# Antibody Fv against ClpS: a design notebook

Target, the bacterial ATP-dependent Clp protease adapter protein ClpS: MPKGEREWEQRGVEAEQVDEVSEPPMYRVLLHNDDFTTMEFVIFILENLFGHPSERAFEIMMHVHQRGVGVAGVFPFEVAEAKAKSATELARANEYPLLLTVEEA

Starting antibody Fv, with H: for the heavy chain, L: for the light chain and residues numbered sequentially along each: VH: QVQLVQSGAEVKKPGASVKVSCRASGYTLRKKQISWVRQAPGQGLEWMGWIIPGSDLTDYSQKLQGRVTMTTDTSTNTVYMELRTLQSDDTAVYYCARIPLLLPSSDSPHYKDVWGQGTTVTVSS VL: DVVMTQSPLSLPVTLGQPASISCRSSQSLVDRLGNNLLNWFQQGPGQSPRRLIYKASNRFSGVPDRFSGSGSGTDFTLKISRVEAEDVGVYYCMQDRKLQLTFGGGTKVEIK

Predicted complex (target, then binder):
Amino acid sequence: MPKGEREWEQRGVEAEQVDEVSEPPMYRVLLHNDDFTTMEFVIFILENLFGHPSERAFEIMMHVHQRGVGVAGVFPFEVAEAKAKSATELARANEYPLLLTVEEA
Amino acid sequence: QVQLVQSGAEVKKPGASVKVSCRASGYTLRKKQISWVRQAPGQGLEWMGWIIPGSDLTDYSQKLQGRVTMTTDTSTNTVYMELRTLQSDDTAVYYCARIPLLLPSSDSPHYKDVWGQGTTVTVSS
Amino acid sequence: DVVMTQSPLSLPVTLGQPASISCRSSQSLVDRLGNNLLNWFQQGPGQSPRRLIYKASNRFSGVPDRFSGSGSGTDFTLKISRVEAEDVGVYYCMQDRKLQLTFGGGTKVEIK
Repeated sequence: MPKGEREWEQRGVEAEQVDEVSEPPMYRVLLHNDDFTTMEFVIFILENLFGHPSERAFEIMMHVHQRGVGVAGVFPFEVAEAKAKSATELARANEYPLLLTVEEA
Repeated sequence: QVQLVQSGAEVKKPGASVKVSCRASGYTLRKKQISWVRQAPGQGLEWMGWIIPGSDLTDYSQKLQGRVTMTTDTSTNTVYMELRTLQSDDTAVYYCARIPLLLPSSDSPHYKDVWGQGTTVTVSS
Repeated sequence: DVVMTQSPLSLPVTLGQPASISCRSSQSLVDRLGNNLLNWFQQGPGQSPRRLIYKASNRFSGVPDRFSGSGSGTDFTLKISRVEAEDVGVYYCMQDRKLQLTFGGGTKVEIK
């Protein structure tokens, strides 16, 4: 009879508490250094496609130049793939071999 | 040499659509960015957008977003620009062009712009 | 959008005399590397445009050295040191600092 009501109420309260909301998996878009793509082009795409302010775009470009690879941005998968594709196609349209890759963050 | 040859003049009524063609000769169109620029009578140049042929990646001017579509037929080496819901202020000469951007500062290569001859579109009732 | 404003609207000039055309942008065209991303185009009567200057001051191959560009930030100038009859036409500035390209309103150069 009433015994289950106390356990039910405690479990009921715990069962109604918020489900843990997990963040979506995030992906890094990586820029890879090469000998042919100009610094001007890299800054342009970081500002115009990846939305970085000029100072930040310059810092990322210099990091890629100095270390061989750098993070252009971090996004959910579909956005990361779309931005990497757009940047790659714009690079090829300007005859640059710029490589962008996407990896899980 | 490289040329962009556009389709002929068109006369349209308000509310109609127009589709202008731009055929490349002397090179393969694939992966070379093509811009569209228009010029209303007695007015300046207005950039409409660009397309990368083959992939058909596009970016349109904010003013024309939703009314303009750019496409490619790689089998005929041709880019198309379609402008819908025409109004009288869409009367203009429409150019396709290959305009390399962000050129290097030092040891400049000999870059070359290529412009189509223009297509006159007249919108009148 | 970056608004590009040219002056004068019309520029009558005597053959052999200098001409000067101004272009002003609503925001800075300088990039983090110090480049000014401004272009100058010329459009002769009944012709398609052609580019004269890129990065504010660099002449394209085949452009006569009487054409020179200068300026930085938001204020730019195209100069023709000695105007020739073939220089008649409308001149446009255009910024490529942003993906959304914009042109100035044009300056008509004509011989008086």

Every structure here, and every gain, loss or neutral effect, is a computational estimate and not a laboratory measurement.

## Round 1: H:leucine 102 to phenylalanine

The first mutation is in CDR-H3 of the starting design, which serves as the first parent. The phenylalanine variant is expected to be a weaker binder, so the parent stays. In the parent, H:Leu102 sits against target Phe41 and Phe44, a greasy partner for two aromatic rings. The model does not place H:Phe102 with confidence, so its contacts can't be read. A plausible inference is that the bulkier ring fits this spot less well than leucine does.

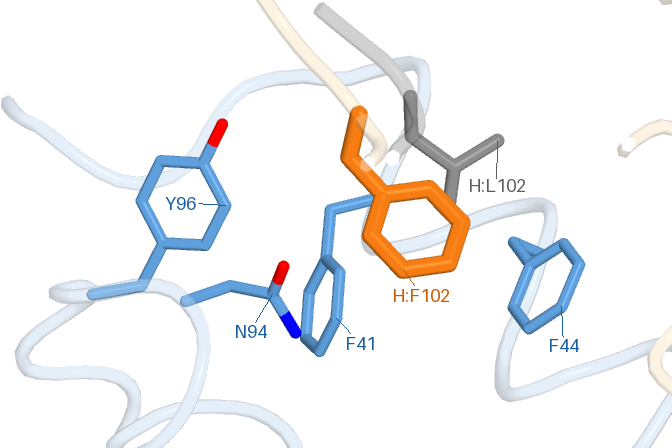
Close-up of H:leucine 102 to phenylalanine, with the old side chain in gray, the new one in orange and target Phe41, Phe44, Asn94 and Tyr96 in blue. In every panel, a dashed line is a polar contact in that particular model; the description keeps to bonds found in a majority of the models.

## Round 2: H:proline 53 to alanine

This mutation falls in CDR-H2. Predicted affinity is higher, and H:Ala53 is carried into the new parent. Neither the proline nor the alanine makes a steady contact with the target, so the interface offers no explanation. Any benefit would have to be indirect, perhaps through the loop itself, since proline restricts a backbone more than alanine does.

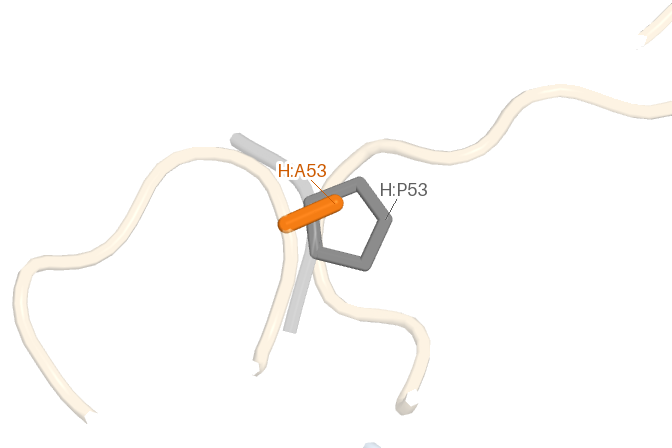
Close-up of H:proline 53 to alanine, where no target residue is close enough to be drawn.

## Round 3: L:aspartate 31 to asparagine, with L:lysine 98 to arginine

One mutation is in CDR-L1 and the other in CDR-L3. Together they are superior by the computed score, and by a large margin, so both join the parent. L:Asp31 only grazes target Glu40, whereas L:Asn31 hydrogen-bonds to it. Losing a negative charge beside an acidic residue probably helps. At position 98 the positive charge is kept: lysine lies lightly against target Phe44 and Asn48, and arginine also brushes Glu47. The pair was scored as a unit, so the gain can't be divided between them.

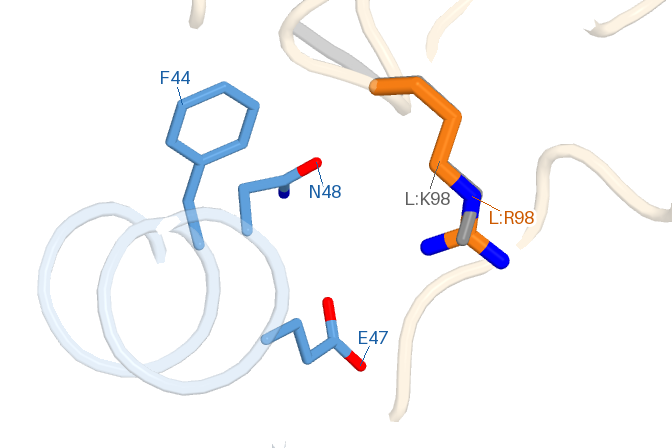
Close-up of L:lysine 98 to arginine, with target Phe44, Glu47 and Asn48.

## Round 4: H:leucine 102 to methionine, with H:tyrosine 111 to threonine

Both mutations are in CDR-H3. The double variant is expected to be a much weaker binder, and the parent is unchanged. H:Met102 still rests on target Phe41 and Phe44, just as the leucine does, and position 111 has no steady target contact with either residue. The contacts therefore don't account for so large a drop, and nothing here shows which mutation causes it.

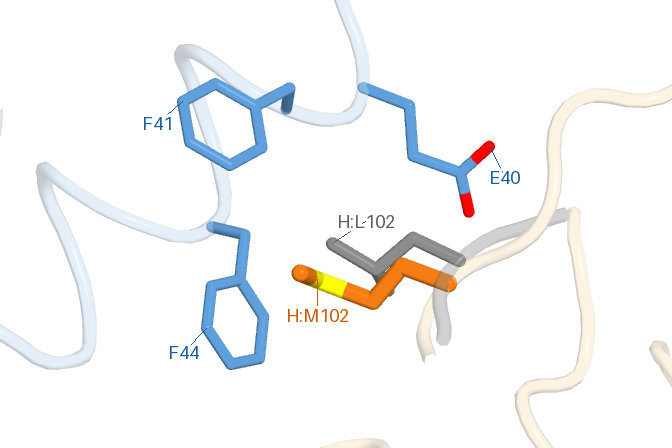
Close-up of H:leucine 102 to methionine, with target Glu40, Phe41 and Phe44.

## Round 5: H:glutamine 33 to arginine, with L:aspartate 96 to glutamate

The first mutation is in CDR-H1, the second in CDR-L3. The predicted effect is positive, and the parent takes up both. Locally little changes: position 33 still skims target Leu90, Ala93 and Asn94, and position 96 still skims Phe44. Elsewhere, the backbone of H:Leu101 gains a hydrogen bond to Asn94 and L:Asn31 now packs against Ile43, while H:Ile52 loses its packing on Glu89 and Leu90. Added positive charge may suit this side of the target, where neighboring H:Lys32 already pairs with Glu95, but the two mutations are not separated.

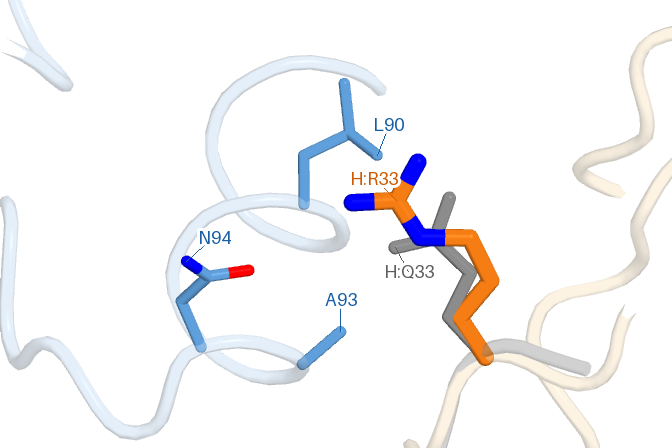
Close-up of H:glutamine 33 to arginine, with target Leu90, Ala93 and Asn94.

## Round 6: L:arginine 32 to isoleucine, with L:arginine 98 to lysine

Here a CDR-L1 mutation is paired with one that restores the starting residue in CDR-L3. Predicted affinity is essentially level, and the parent is kept. L:Arg32 packs on target Phe58; L:Ile32 reaches Ile43, Ser54, Glu55 and Phe58. Against that, L:Asn31 loses its packing on Ile43. The wider greasy contact may offset the loss of a positive charge near Glu55. L:Lys98 makes the same light contacts with Phe44 and Asn48 as the arginine.

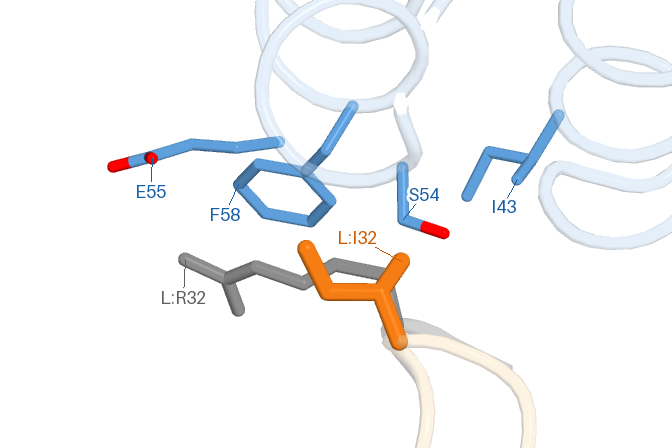
Close-up of L:arginine 32 to isoleucine, with target Ile43, Ser54, Glu55 and Phe58.

## Round 7: H:leucine 102 to isoleucine, with L:leucine 37 to isoleucine

These mutations, in CDR-H3 and CDR-L1, change side-chain shape while keeping both positions greasy. The pair is inferior by the computed score, and the parent holds. H:Leu102 now packs on target Glu40, Phe41 and Phe44; H:Ile102 loses Phe41. L:Leu37 had only a glancing contact with Glu40, which disappears. L:Asn31 also gives up its hydrogen bond to Glu40 and its packing on Ile43. New contacts do form, among them a hydrogen bond from the H:Tyr111 side chain to the backbone of Asn94, but they don't appear to compensate.

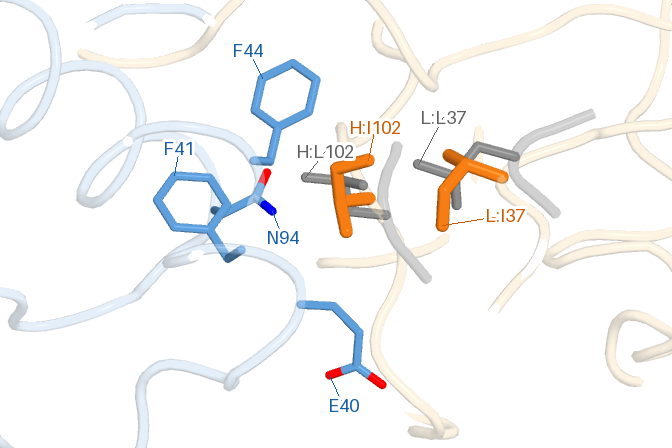
Close-up of H:leucine 102 to isoleucine and L:leucine 37 to isoleucine, with target Glu40, Phe41, Phe44 and Asn94.

## Round 8: H:leucine 57 to histidine, with L:leucine 33 to histidine

Histidine enters CDR-H2 and CDR-L1 at once. The double variant is expected to be a far weaker binder, so neither mutation is kept. H:His57 holds the leucine's contacts with target Ser86 and Glu89. The clearer change is at L:33, where leucine packs on Met39, Glu40, Ile43 and Phe58, and histidine keeps only the first two. A polar ring is probably a poor match for greasy Ile43 and Phe58, though the pairing leaves the blame unassigned.

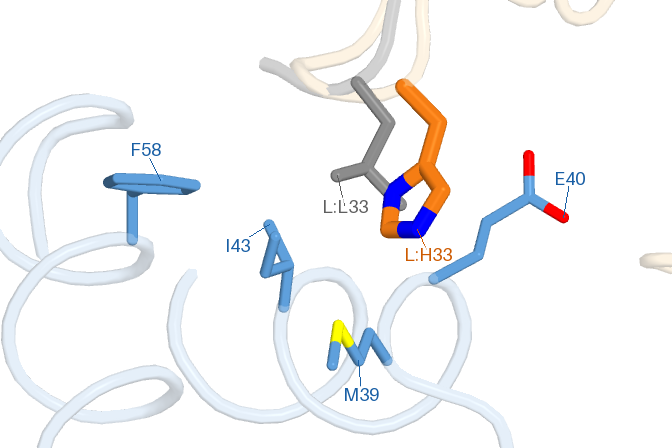
Close-up of L:leucine 33 to histidine, with target Met39, Glu40, Ile43 and Phe58.

## Round 9: L:asparagine 35 to glutamine, with L:leucine 99 to alanine

The mutations are in CDR-L1 and CDR-L3. Predicted affinity is much lower, and the parent remains. L:Gln35 preserves the hydrogen bond to target Glu40 and adds packing on it. L:Leu99 packs on Phe44 and Asn48, but L:Ala99 loses Phe44, although its backbone hydrogen-bonds to Asn48. L:Asn31 also drops its contacts with Glu40 and Ile43. Alanine is probably too small to cover Phe44, which would make position 99 the likelier culprit, but this isn't isolated.

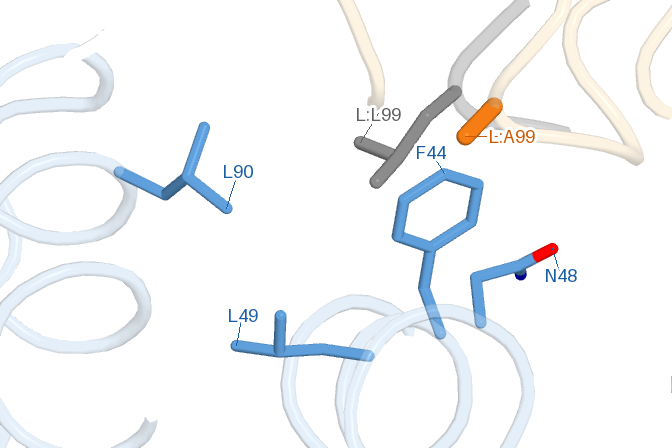
Close-up of L:leucine 99 to alanine, with target Phe44, Asn48, Leu49 and Leu90.

## Round 10: H:leucine 57 to isoleucine, with L:arginine 98 to lysine

A CDR-H2 mutation is joined by the arginine-to-lysine change in CDR-L3 seen earlier. The predicted effect is neutral, and the parent carries on as it was. H:Leu57 packs on target Ser86 and Glu89; H:Ile57 keeps both and adds Lys85. H:Ile52 regains packing on Glu89 and Leu90, while H:Ser55 loses its hydrogen bond to Glu89. One greasy side chain replaces another of the same size, which fits the small effect. L:Lys98 again matches the arginine's light contacts.

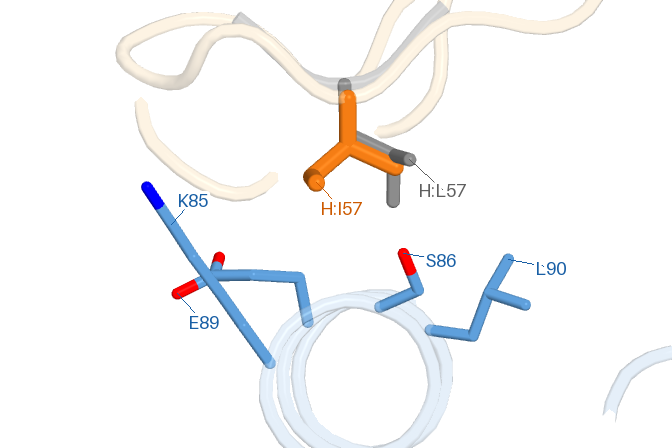
Close-up of H:leucine 57 to isoleucine, with target Lys85, Ser86, Glu89 and Leu90.

## Round 11: L:glutamate 96 to leucine

This single mutation is in CDR-L3. It is expected to be a weaker binder, and L:Glu96 stays in the parent. Both side chains do no more than skim target Phe44, so leucine gains no real packing there. H:Ile52 picks up contacts with Glu89 and Leu90, and L:Asn31 loses Ile43. These mixed shifts don't clearly explain the result.

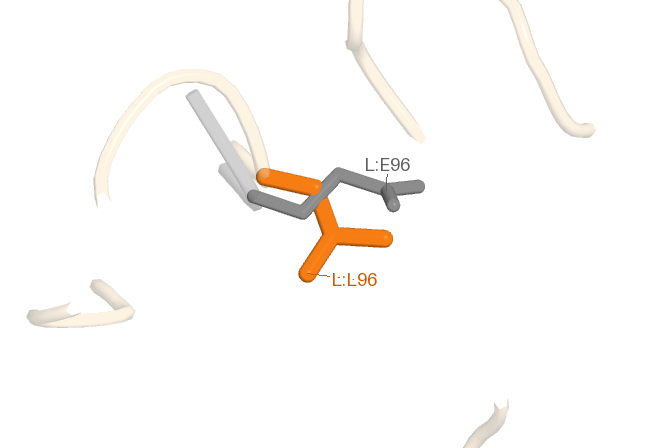
Close-up of L:glutamate 96 to leucine, where no target residue is close enough to be drawn.

## Round 12: L:arginine 97 to lysine

Another lone CDR-L3 mutation exchanges one positive side chain for another. By the computed score the two are about equal, and the parent is retained. L:Arg97 forms a salt bridge with target Glu47, a hydrogen bond to Ser54 and a backbone hydrogen bond to Asn48. L:Lys97 loses only the Ser54 bond. Keeping the charge opposite Glu47 is probably why so little changes.

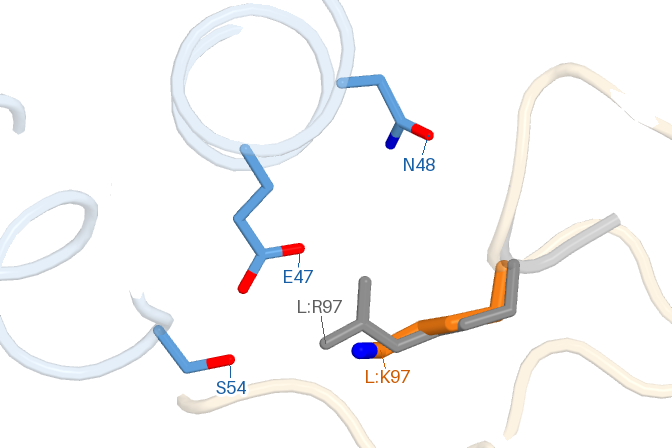
Close-up of L:arginine 97 to lysine, with target Glu47, Asn48 and Ser54.

## Round 13: H:isoleucine 52 to aspartate

In CDR-H2, a greasy side chain becomes an acidic one. Predicted affinity is far lower, and the parent keeps H:Ile52. The isoleucine lies lightly against target Leu90 and Ala93; H:Asp52 instead places a negative charge close to Glu89. Nearby, H:Trp50 loses its packing on Leu90 and H:Ser55 its hydrogen bond to Glu89. Repulsion between like charges is the likeliest reason, and this mutation was tested alone.

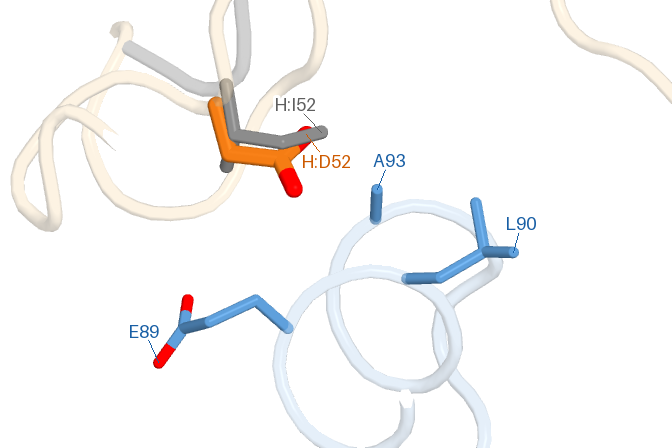
Close-up of H:isoleucine 52 to aspartate, with target Glu89, Leu90 and Ala93.

## Round 14: H:leucine 102 to tyrosine, with L:leucine 99 to phenylalanine

Two CDR-H3 and CDR-L3 leucines become aromatic together. The pair is inferior by a wide computed margin, and the parent is untouched. H:Tyr102 keeps target Phe44 but loses Glu40 and Phe41. L:Phe99, by contrast, adds Leu49 and Leu90 to Phe44 and Asn48. More contact at one position doesn't rescue the pair; added bulk may disturb the fit, though which residue matters more is unknown.

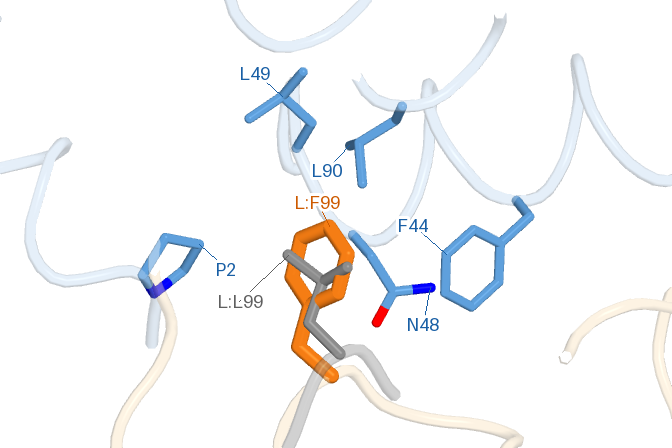
Close-up of L:leucine 99 to phenylalanine, with target Pro2, Phe44, Asn48, Leu49 and Leu90.

## Round 15: H:aspartate 56 to glycine, with L:arginine 97 to proline

This round combines mutations in CDR-H2 and CDR-L3. The predicted effect is negative, and the parent is again retained. Position 56 has no steady target contact before or after. L:Pro97 keeps the backbone hydrogen bond to target Asn48 but loses the salt bridge with Glu47 and the hydrogen bond to Ser54. Loss of the positive charge is a reasonable explanation, with the caveat that two mutations were made.

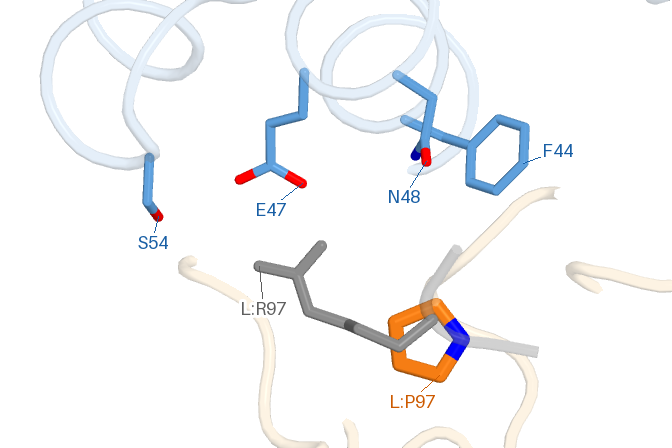
Close-up of L:arginine 97 to proline, with target Phe44, Glu47, Asn48 and Ser54.

## The final design

The best design is the parent as it stood after round 5, carrying H:Gln33Arg, H:Pro53Ala, L:Asp31Asn, L:Asp96Glu and L:Lys98Arg. It is predicted to be a far stronger binder than the starting Fv.

Final antibody Fv: VH: QVQLVQSGAEVKKPGASVKVSCRASGYTLRKKRISWVRQAPGQGLEWMGWIIAGSDLTDYSQKLQGRVTMTTDTSTNTVYMELRTLQSDDTAVYYCARIPLLLPSSDSPHYKDVWGQGTTVTVSS VL: DVVMTQSPLSLPVTLGQPASISCRSSQSLVNRLGNNLLNWFQQGPGQSPRRLIYKASNRFSGVPDRFSGSGSGTDFTLKISRVEAEDVGVYYCMQERRLQLTFGGGTKVEIK

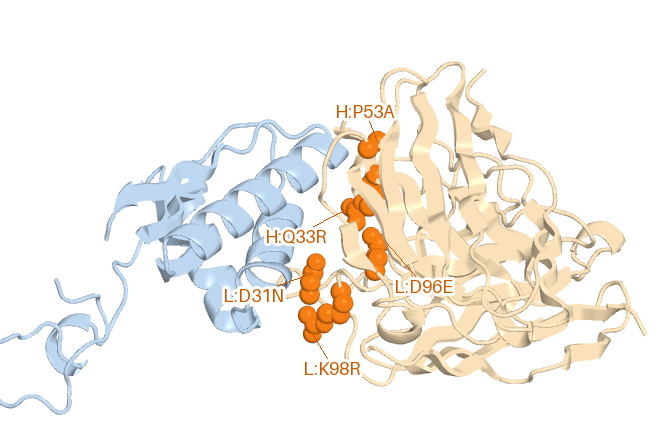
The whole final complex, with the target in pale blue, the binder in pale orange and the side chains that differ from the start as orange spheres.

## What this target wants from a binder

The predictions favor greasy side chains over the target's greasy patches, ringed by positive charge facing its glutamates.

H:102 faces Phe41 and Phe44, and leucine is the residue to keep: phenylalanine alone scores worse, as do methionine, isoleucine and tyrosine in pairs. L:99 also appears to favor leucine over alanine or phenylalanine, and L:33 leucine over histidine, though only paired tests support this. H:57 seems to accept leucine or isoleucine.

L:97 needs a positive charge opposite Glu47; lysine serves about as well as arginine, while proline loses in a pair. H:Lys32 and L:Lys55 make modeled salt bridges with Glu95 and Glu40, and were never varied. L:98 appears to tolerate either arginine or lysine.

Acidic side chains need care. Aspartate at H:52, near Glu89, is strongly disfavored, and replacing aspartate with asparagine at L:31, near Glu40, belongs to the pair with the large gain. Yet a negative charge is not bad everywhere: glutamate at L:96 outscores leucine. Finally, H:53 favors alanine over proline without touching the target, a reminder that contacts alone don't explain every prediction.